The target was a Bacillota protein annotated as preprotein translocase subunit TatB, possibly a single domain of it. Its site was mostly helical, with a hydrophobic patch beside a pair of lysines.

Target sequence: MVDARGCSCPEPVIMIKKALSSKESRYEMMVDSKNALENVTRFVKGEGYDVVVTEENGEYKLVITK

Starting antibody Fv: VH: EVQLVQSGAEVKKPGSSVKVSCKASGGSSIYDGTSWVRQAPGQGLEWMGAIMPGFGKTNYAQKFQGRVTITADESTSTAYMELSSLRSEDTAVYYCARLNLLSLALEYWGQGTLVTVSS VL: NFMLTQPHSVSESPGKTVTISCTRSSGSIGDQDVQWYQQRPGSAPTTVIYEDDKRPSGVPDRFSGSIDSSSNSASLTISGLKTEDEADYYCQSYDLSSLTVIFGGGTKLTVL

The two are predicted to dock like this:
Amino acid sequence: MVDARGCSCPEPVIMIKKALSSKESRYEMMVDSKNALENVTRFVKGEGYDVVVTEENGEYKLVITK
Amino acid sequence: EVQLVQSGAEVKKPGSSVKVSCKASGGSSIYDGTSWVRQAPGQGLEWMGAIMPGFGKTNYAQKFQGRVTITADESTSTAYMELSSLRSEDTAVYYCARLNLLSLALEYWGQGTLVTVSS
Amino acid sequence: NFMLTQPHSVSESPGKTVTISCTRSSGSIGDQDVQWYQQRPGSAPTTVIYEDDKRPSGVPDRFSGSIDSSSNSASLTISGLKTEDEADYYCQSYDLSSLTVIFGGGTKLTVL
Repeated sequence: MVDARGCSCPEPVIMIKKALSSKESRYEMMVDSKNALENVTRFVKGEGYDVVVTEENGEYKLVITK
Repeated sequence: EVQLVQSGAEVKKPGSSVKVSCKASGGSSIYDGTSWVRQAPGQGLEWMGAIMPGFGKTNYAQKFQGRVTITADESTSTAYMELSSLRSEDTAVYYCARLNLLSLALEYWGQGTLVTVSS
Repeated sequence: NFMLTQPHSVSESPGKTVTISCTRSSGSIGDQDVQWYQQRPGSAPTTVIYEDDKRPSGVPDRFSGSIDSSSNSASLTISGLKTEDEADYYCQSYDLSSLTVIFGGGTKLTVL
């Protein structure tokens, strides 16, 4: 799990890019802003992944799968 | 292929400012930014700061905070670095380099701009 | 910020192998990718290794990069040394917490 809560752009994108280098089929990530959610989602979808987002109390959990 | 072309050498007096330009040709993405790196004679590489226009972000090394200003003009594909309150210790070759946030590498480098500060 | 420490100089004969170390002072060397740059006198640096162990197109396979978690270091290894490899070499990583590019102090390689 990649925990990017408290991080500002572009940190969350850099973090998930590093994680994706493992070439696994499933990742989980936490962010705590809509801006981070949007940037990460755009990046991972551009890399060919699907994303499911769960929101609670201003925090977002992303499940990233191929 | 990306090329970075910098403005020409400058001779400056202590207390003045210098502004170096870096024009990029070739493609770029929202993940591309420009770093500025200097090298004093016989010394190593010293990172000064970077601008990442796709994220609206500009960061400076603590040593240069308050003296350096890095800007970009996307319509001309040109980045600028301005260093104020120049001292003799600021004599160096100043490089711009393309920072890619996905690789975290300085992929392409300008030819360097010699700035000489002398009284 | 963390520091990257390199030996000041290394030397070796043509045809031999040299390894240049890059030791990270705090945090893990594996936290962010390590790059290596070659700089010949009077020229801008060029990339010889990126993302720990990858070579850009045009860089000979006698250049290799590696990470050693136990010593908290990265290494550049150059085998089959040629006189044209005589240059300064810098490692570089990134401090994500401050969005800072970190360079090692540089290593002068002499090929004798």

All structures and binding effects described here were computed, not measured. Numbering is sequential along each chain rather than by an antibody scheme, and residues without a heavy-chain or light-chain label are the target's.

At the start, the heavy chain covered Pro10, Ile14 and Phe43. The light chain lay against Glu11, Ile14 and Met15 and formed salt bridges to Lys17 and Lys18. Each design was built from, and compared with, the best so far, called the reference.

## Design 1: heavy-chain L101V, light-chain D31Y

Heavy-chain Leu101 in CDR-H3 rested on Pro10, while light-chain Asp31 in CDR-L1 grazed Lys18. Predicted affinity rose sharply, and this design became the reference. Both new residues kept those contacts, although heavy-chain Leu102 lost a backbone hydrogen bond to Lys17 and heavy-chain Leu104 left Ile14. The contacts did not explain the gain, and neither substitution could be credited alone.

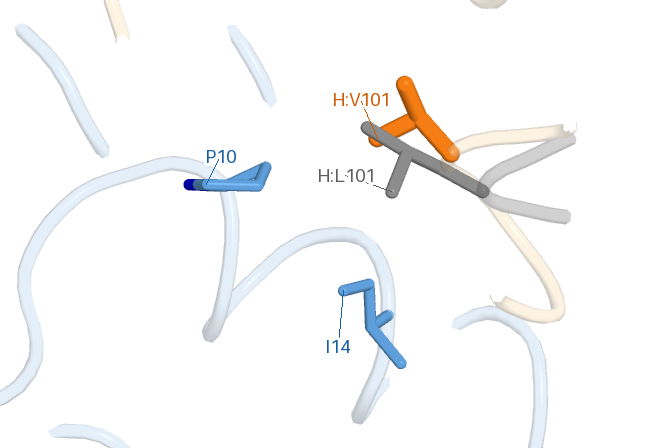
Heavy-chain L101V is shown with the old side chain in gray, the new one in orange, and target Pro10 and Ile14 in blue. Dashes in these pictures mark polar contacts in a single prediction; some don't hold up in repeat predictions, and the text doesn't count them.

## Design 2: light-chain Y31D and T100S

Light-chain Tyr31 only brushed Lys18, and light-chain Thr100 in CDR-L3 had no lasting target contact. Predicted affinity fell steeply. The two heavy-chain contacts lost in design 1 returned, but light-chain Asp52 lost its salt bridge to Lys18 and light-chain Tyr94 left Ile14. The tyrosine at light-chain position 31 may have supported its neighbors indirectly, though T100S could also have mattered.

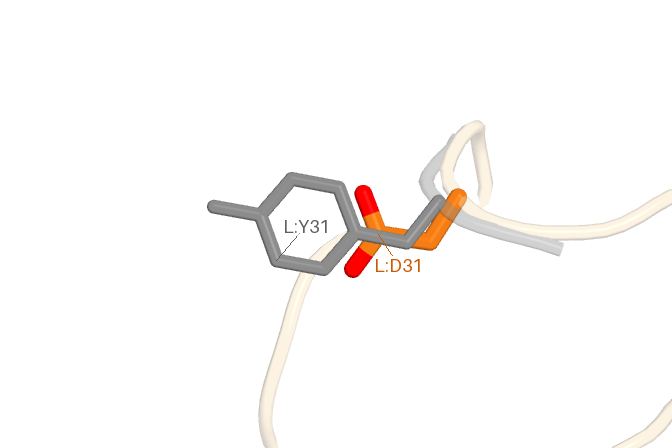
Light-chain Y31D is shown, with no target residue near enough to draw.

## Design 3: light-chain L96T and L99N

In CDR-L3, light-chain Leu96 spanned Glu11, Ile14 and Met15, and light-chain Leu99 sat against Pro10. Replacing both brought a large fall in predicted affinity. The threonine reached only Glu11, the asparagine skimmed Ser8 and Cys9, and two light-chain salt bridges disappeared. Polar side chains probably covered the hydrophobic patch poorly, and new heavy-chain contacts with Cys9 and Val13 did not compensate.

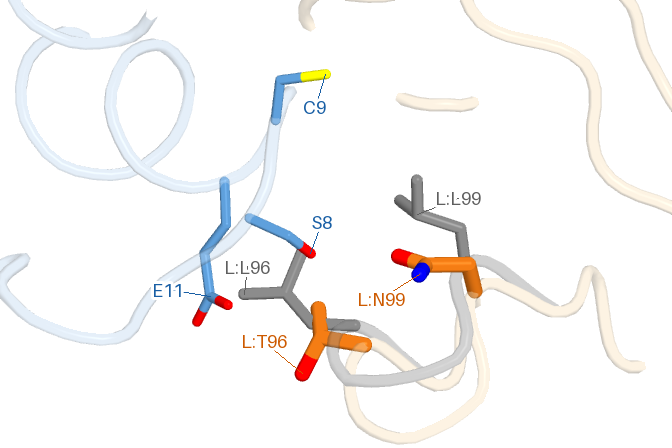
Light-chain L96T and L99N appear near target Ser8, Cys9 and Glu11, with the old binder laid onto the new pose.

## Design 4: light-chain D33E

Light-chain Asp33 in CDR-L1 formed salt bridges with both Lys17 and Lys18. With glutamate there, predicted affinity fell. The longer side chain paired only with Lys17, and light-chain Asp52 also lost Lys18. Since the charge was unchanged, the extra methylene probably misplaced the carboxylate.

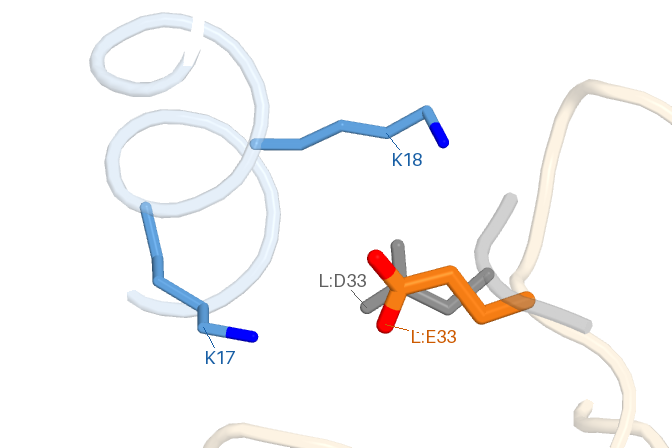
Light-chain D33E is shown beside target Lys17 and Lys18.

## Design 5: light-chain L96V

This substitution shortened light-chain Leu96, which touched Glu11, Ile14 and Met15. Predicted affinity dropped. Valine retained only Glu11, as the similarly shaped threonine had. Being hydrophobic was apparently not enough without leucine's reach along the helix.

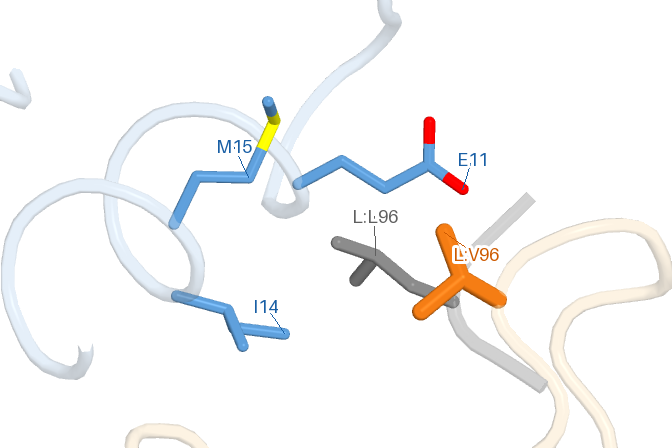
Light-chain L96V is shown with target Glu11, Ile14 and Met15.

## Design 6: heavy-chain V101F

Heavy-chain Val101, which lay against Pro10, became phenylalanine. Predicted affinity fell far below the reference, and the complex could not be modelled reliably. A plausible reason was that the space beside Pro10 could not take an aromatic ring.

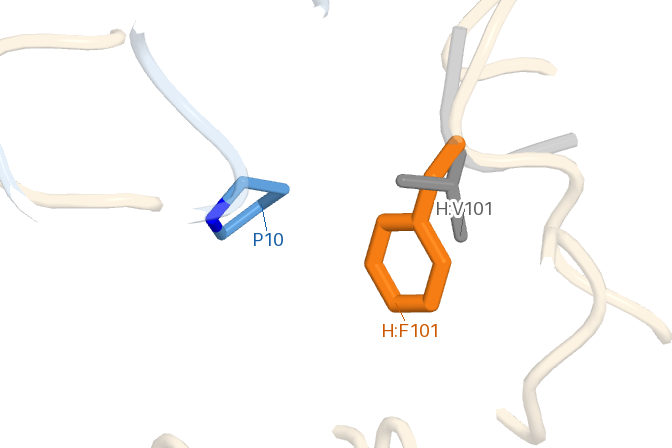
Heavy-chain V101F is shown next to target Pro10.

## Design 7: light-chain Y31D and D33E

Light-chain Tyr31 had made marginal contact with Lys18, while light-chain Asp33 bridged both lysines. The pair of substitutions lowered predicted affinity greatly and left the binding geometry uncertain. The fall exceeded that for D33E alone, suggesting that the tyrosine mattered despite its slight contact.

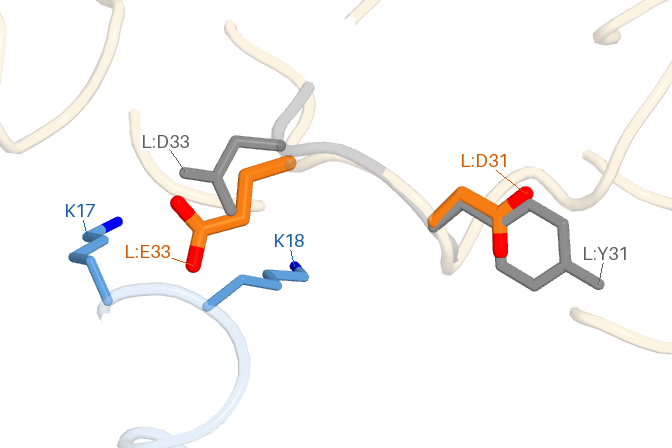
Light-chain D33E and Y31D appear with target Lys17 and Lys18, with the variant laid onto the earlier design's pose.

## Design 8: heavy-chain L102V

Heavy-chain Leu102 in CDR-H3 nestled against Lys17 and Phe43. A steep fall in predicted affinity followed the change to valine, and no dependable pose emerged. The shorter, beta-branched side chain may have been unable to span the lysine's aliphatic stem and the aromatic ring.

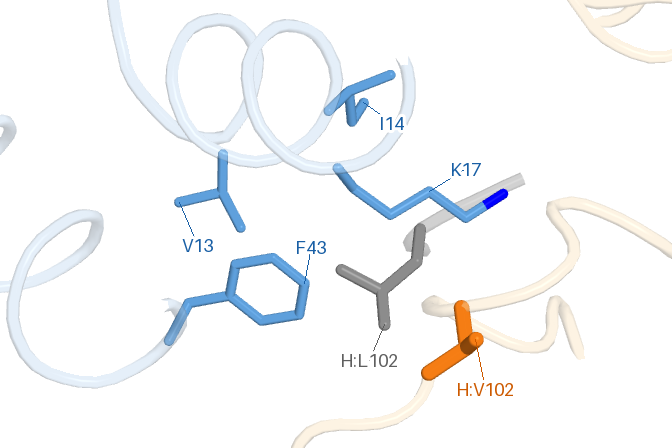
Heavy-chain L102V, laid onto the earlier design's pose, is shown among target Val13, Ile14, Lys17 and Phe43.

## Design 9: light-chain S97R

Light-chain Ser97 in CDR-L3 lay just within reach of Glu11. Predicted affinity held about level, and the substitution was not kept. Arginine formed no salt bridge and also merely grazed Glu11, while heavy-chain Ile30 lost contact with Arg42. A nearby opposite charge seemed to offer little without close pairing.

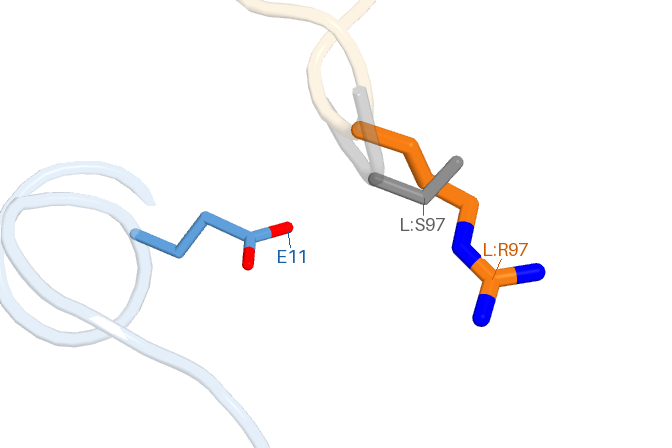
Light-chain S97R is shown near target Glu11.

## Design 10: heavy-chain I30K and L102M

Heavy-chain Ile30 in CDR-H1 leaned on Arg42, and heavy-chain Leu102 on Lys17 and Phe43. Predicted affinity fell heavily, with no trustworthy model of the complex. Lysine may have been repelled by Arg42, or flexible methionine may have fitted less well than leucine, but the effects could not be separated.

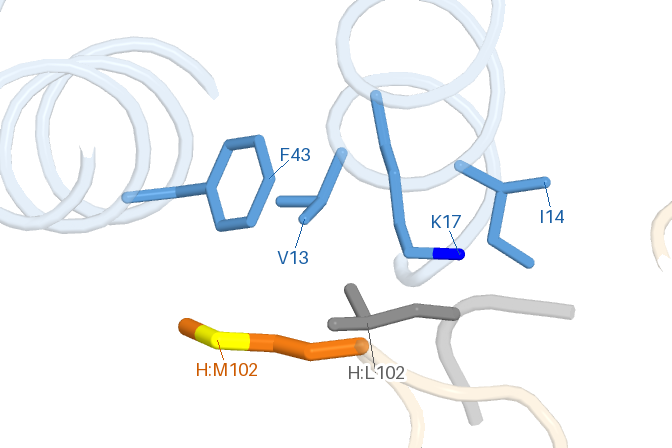
Heavy-chain L102M is shown with target Val13, Ile14, Lys17 and Phe43.

## Design 11: heavy-chain I30R, light-chain L99F

These substitutions replaced heavy-chain Ile30, against Arg42, and light-chain Leu99, against Pro10. The result was much lower predicted affinity and an unresolved binding mode. Charge repulsion near Arg42 and crowding at Pro10 were both possible causes.

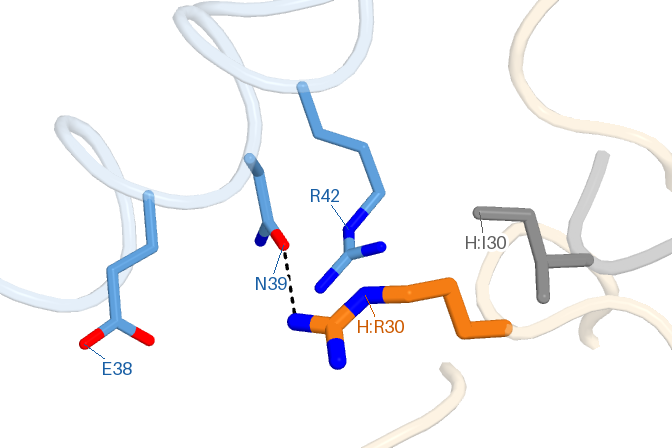
Heavy-chain I30R is shown near target Glu38, Asn39 and Arg42.

## Design 12: heavy-chain S103Y

Heavy-chain Ser103 in CDR-H3 had only a glancing contact with Lys17. Tyrosine lowered predicted affinity. Its ring settled against Lys17, and heavy-chain Leu104 regained Ile14, so the contacts did not account for the loss.

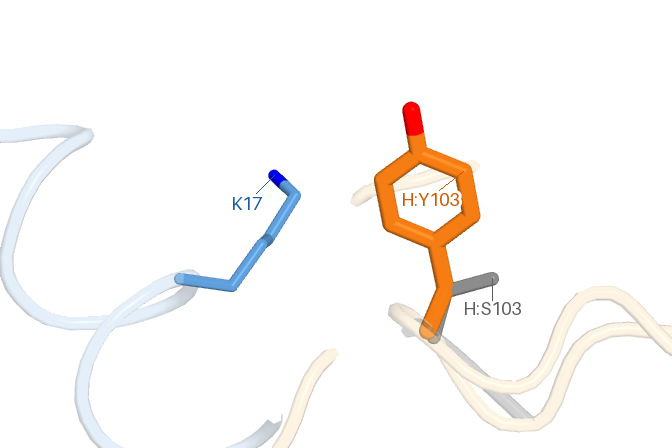
Heavy-chain S103Y is shown beside target Lys17.

## Design 13: heavy-chain L104F

In the reference, heavy-chain Leu104 in CDR-H3 made no consistent target contact. Predicted affinity rose with phenylalanine, which was carried into the new reference. The ring lay against Ile14. Leucine had touched Ile14 in several poorer designs, so the benefit probably came from a larger side chain reaching it without disturbing other contacts.

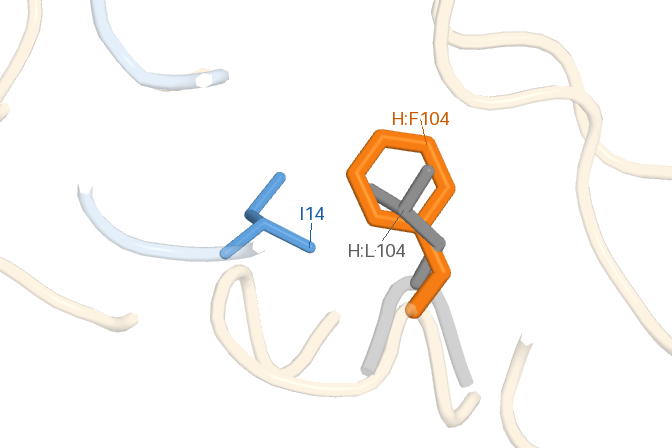
Heavy-chain L104F is shown with target Ile14.

## Design 14: light-chain G30Q and D33W

In CDR-L1, light-chain Gly30 scarcely met Lys18, and light-chain Asp33 paired with both lysines. Predicted affinity fell by a wide margin. The glutamine made a backbone hydrogen bond to Lys18, and the tryptophan covered Lys17, Lys18 and Ser21. However, the aspartate's salt bridges were gone, and light-chain Lys54 now sat close to the like-charged Lys17. Lost charge pairing likely outweighed the added packing, although neither substitution was tested alone.

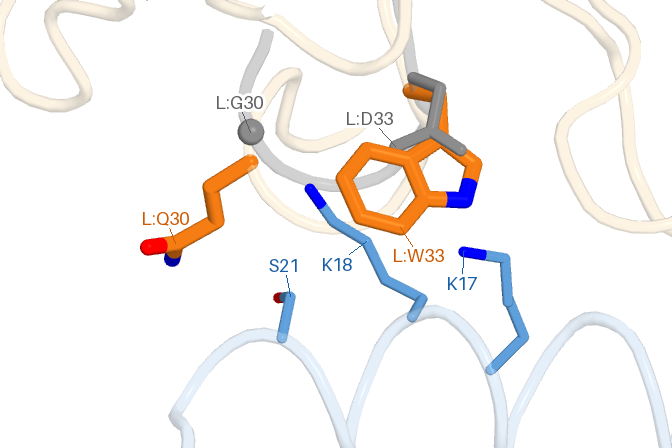
Light-chain D33W and G30Q are shown with target Lys17, Lys18 and Ser21.

## Design 15: heavy-chain V101L, light-chain Q32Y

Heavy-chain Val101 contacted Pro10, and light-chain Gln32 in CDR-L1 lightly touched Lys18. Together, the substitutions cut predicted affinity sharply. The leucine left Pro10 and only brushed Ile14, the tyrosine stayed marginal to Lys18, and light-chain Leu96 lost Met15. This agreed with designs 1 and 6 in suggesting a preference for compact valine, but Q32Y may have shared the cost.

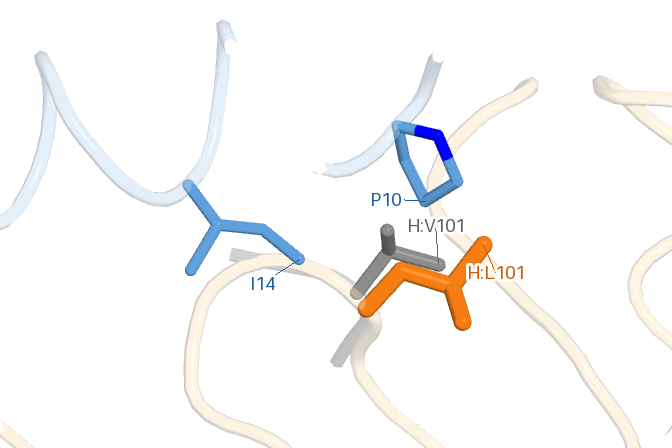
Heavy-chain V101L is shown with target Pro10 and Ile14.

## Design 16: light-chain D52Y

Light-chain Asp52 in CDR-L2 formed a salt bridge with Lys18. Predicted affinity rose, making this design the reference. The tyrosine had no stable target contact, but light-chain Gln32 now lay against Lys18 and hydrogen-bonded to its backbone and to Lys17. Light-chain Asp33 lost Lys17, and light-chain Leu96 lost Met15. The gain was probably indirect, arising from a better seating of the glutamine.

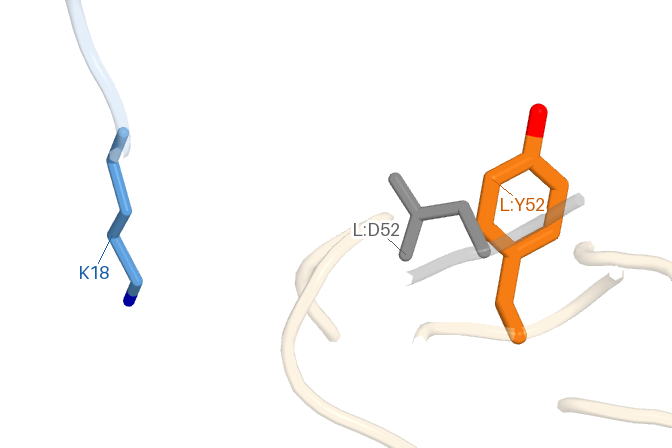
Light-chain D52Y is shown near target Lys18.

## The best design and the target's preferences

Design 16 was the best overall, with predicted affinity far above the start. It carried heavy-chain L101V and L104F and light-chain D31Y and D52Y.

Final sequence: VH: EVQLVQSGAEVKKPGSSVKVSCKASGGSSIYDGTSWVRQAPGQGLEWMGAIMPGFGKTNYAQKFQGRVTITADESTSTAYMELSSLRSEDTAVYYCARLNVLSFALEYWGQGTLVTVSS VL: NFMLTQPHSVSESPGKTVTISCTRSSGSIGYQDVQWYQQRPGSAPTTVIYEYDKRPSGVPDRFSGSIDSSSNSASLTISGLKTEDEADYYCQSYDLSSLTVIFGGGTKLTVL

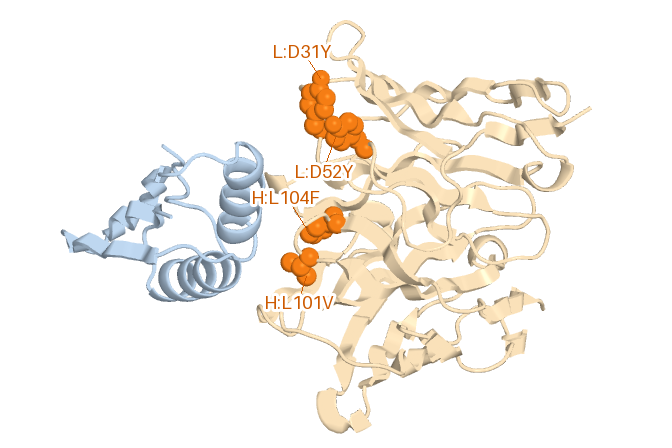
The final complex is shown with the target in pale blue, the binder in pale orange, and side chains that differ from the start as orange spheres.

The predictions favored closely sized nonpolar side chains over the hydrophobic patch. Pro10 was covered by heavy-chain Met52, Phe55 and compact Val101, together with light-chain Leu99. Ile14 suited residues with more reach, namely heavy-chain Phe104 and light-chain Tyr94 and Leu96. Phe43 was met by heavy-chain Tyr31 and Leu102.

At the lysines, the predictions favored well-placed acids and hydrogen bonds. Light-chain Glu51 paired with Lys17, the short light-chain Asp33 paired with Lys18, and light-chain Gln32 bonded to Lys17, Ser21 and the Lys18 backbone. Tyrosine appeared preferable to aspartate at light-chain positions 31 and 52, despite little direct contact.

The predictions disfavored shortening heavy-chain Leu102 or light-chain Leu96, replacing light-chain Asp33, and putting aromatic bulk at heavy-chain positions 101 or 103. Positive charge at heavy-chain position 30, beside Arg42, also looked worth avoiding, though it was tried only alongside other substitutions.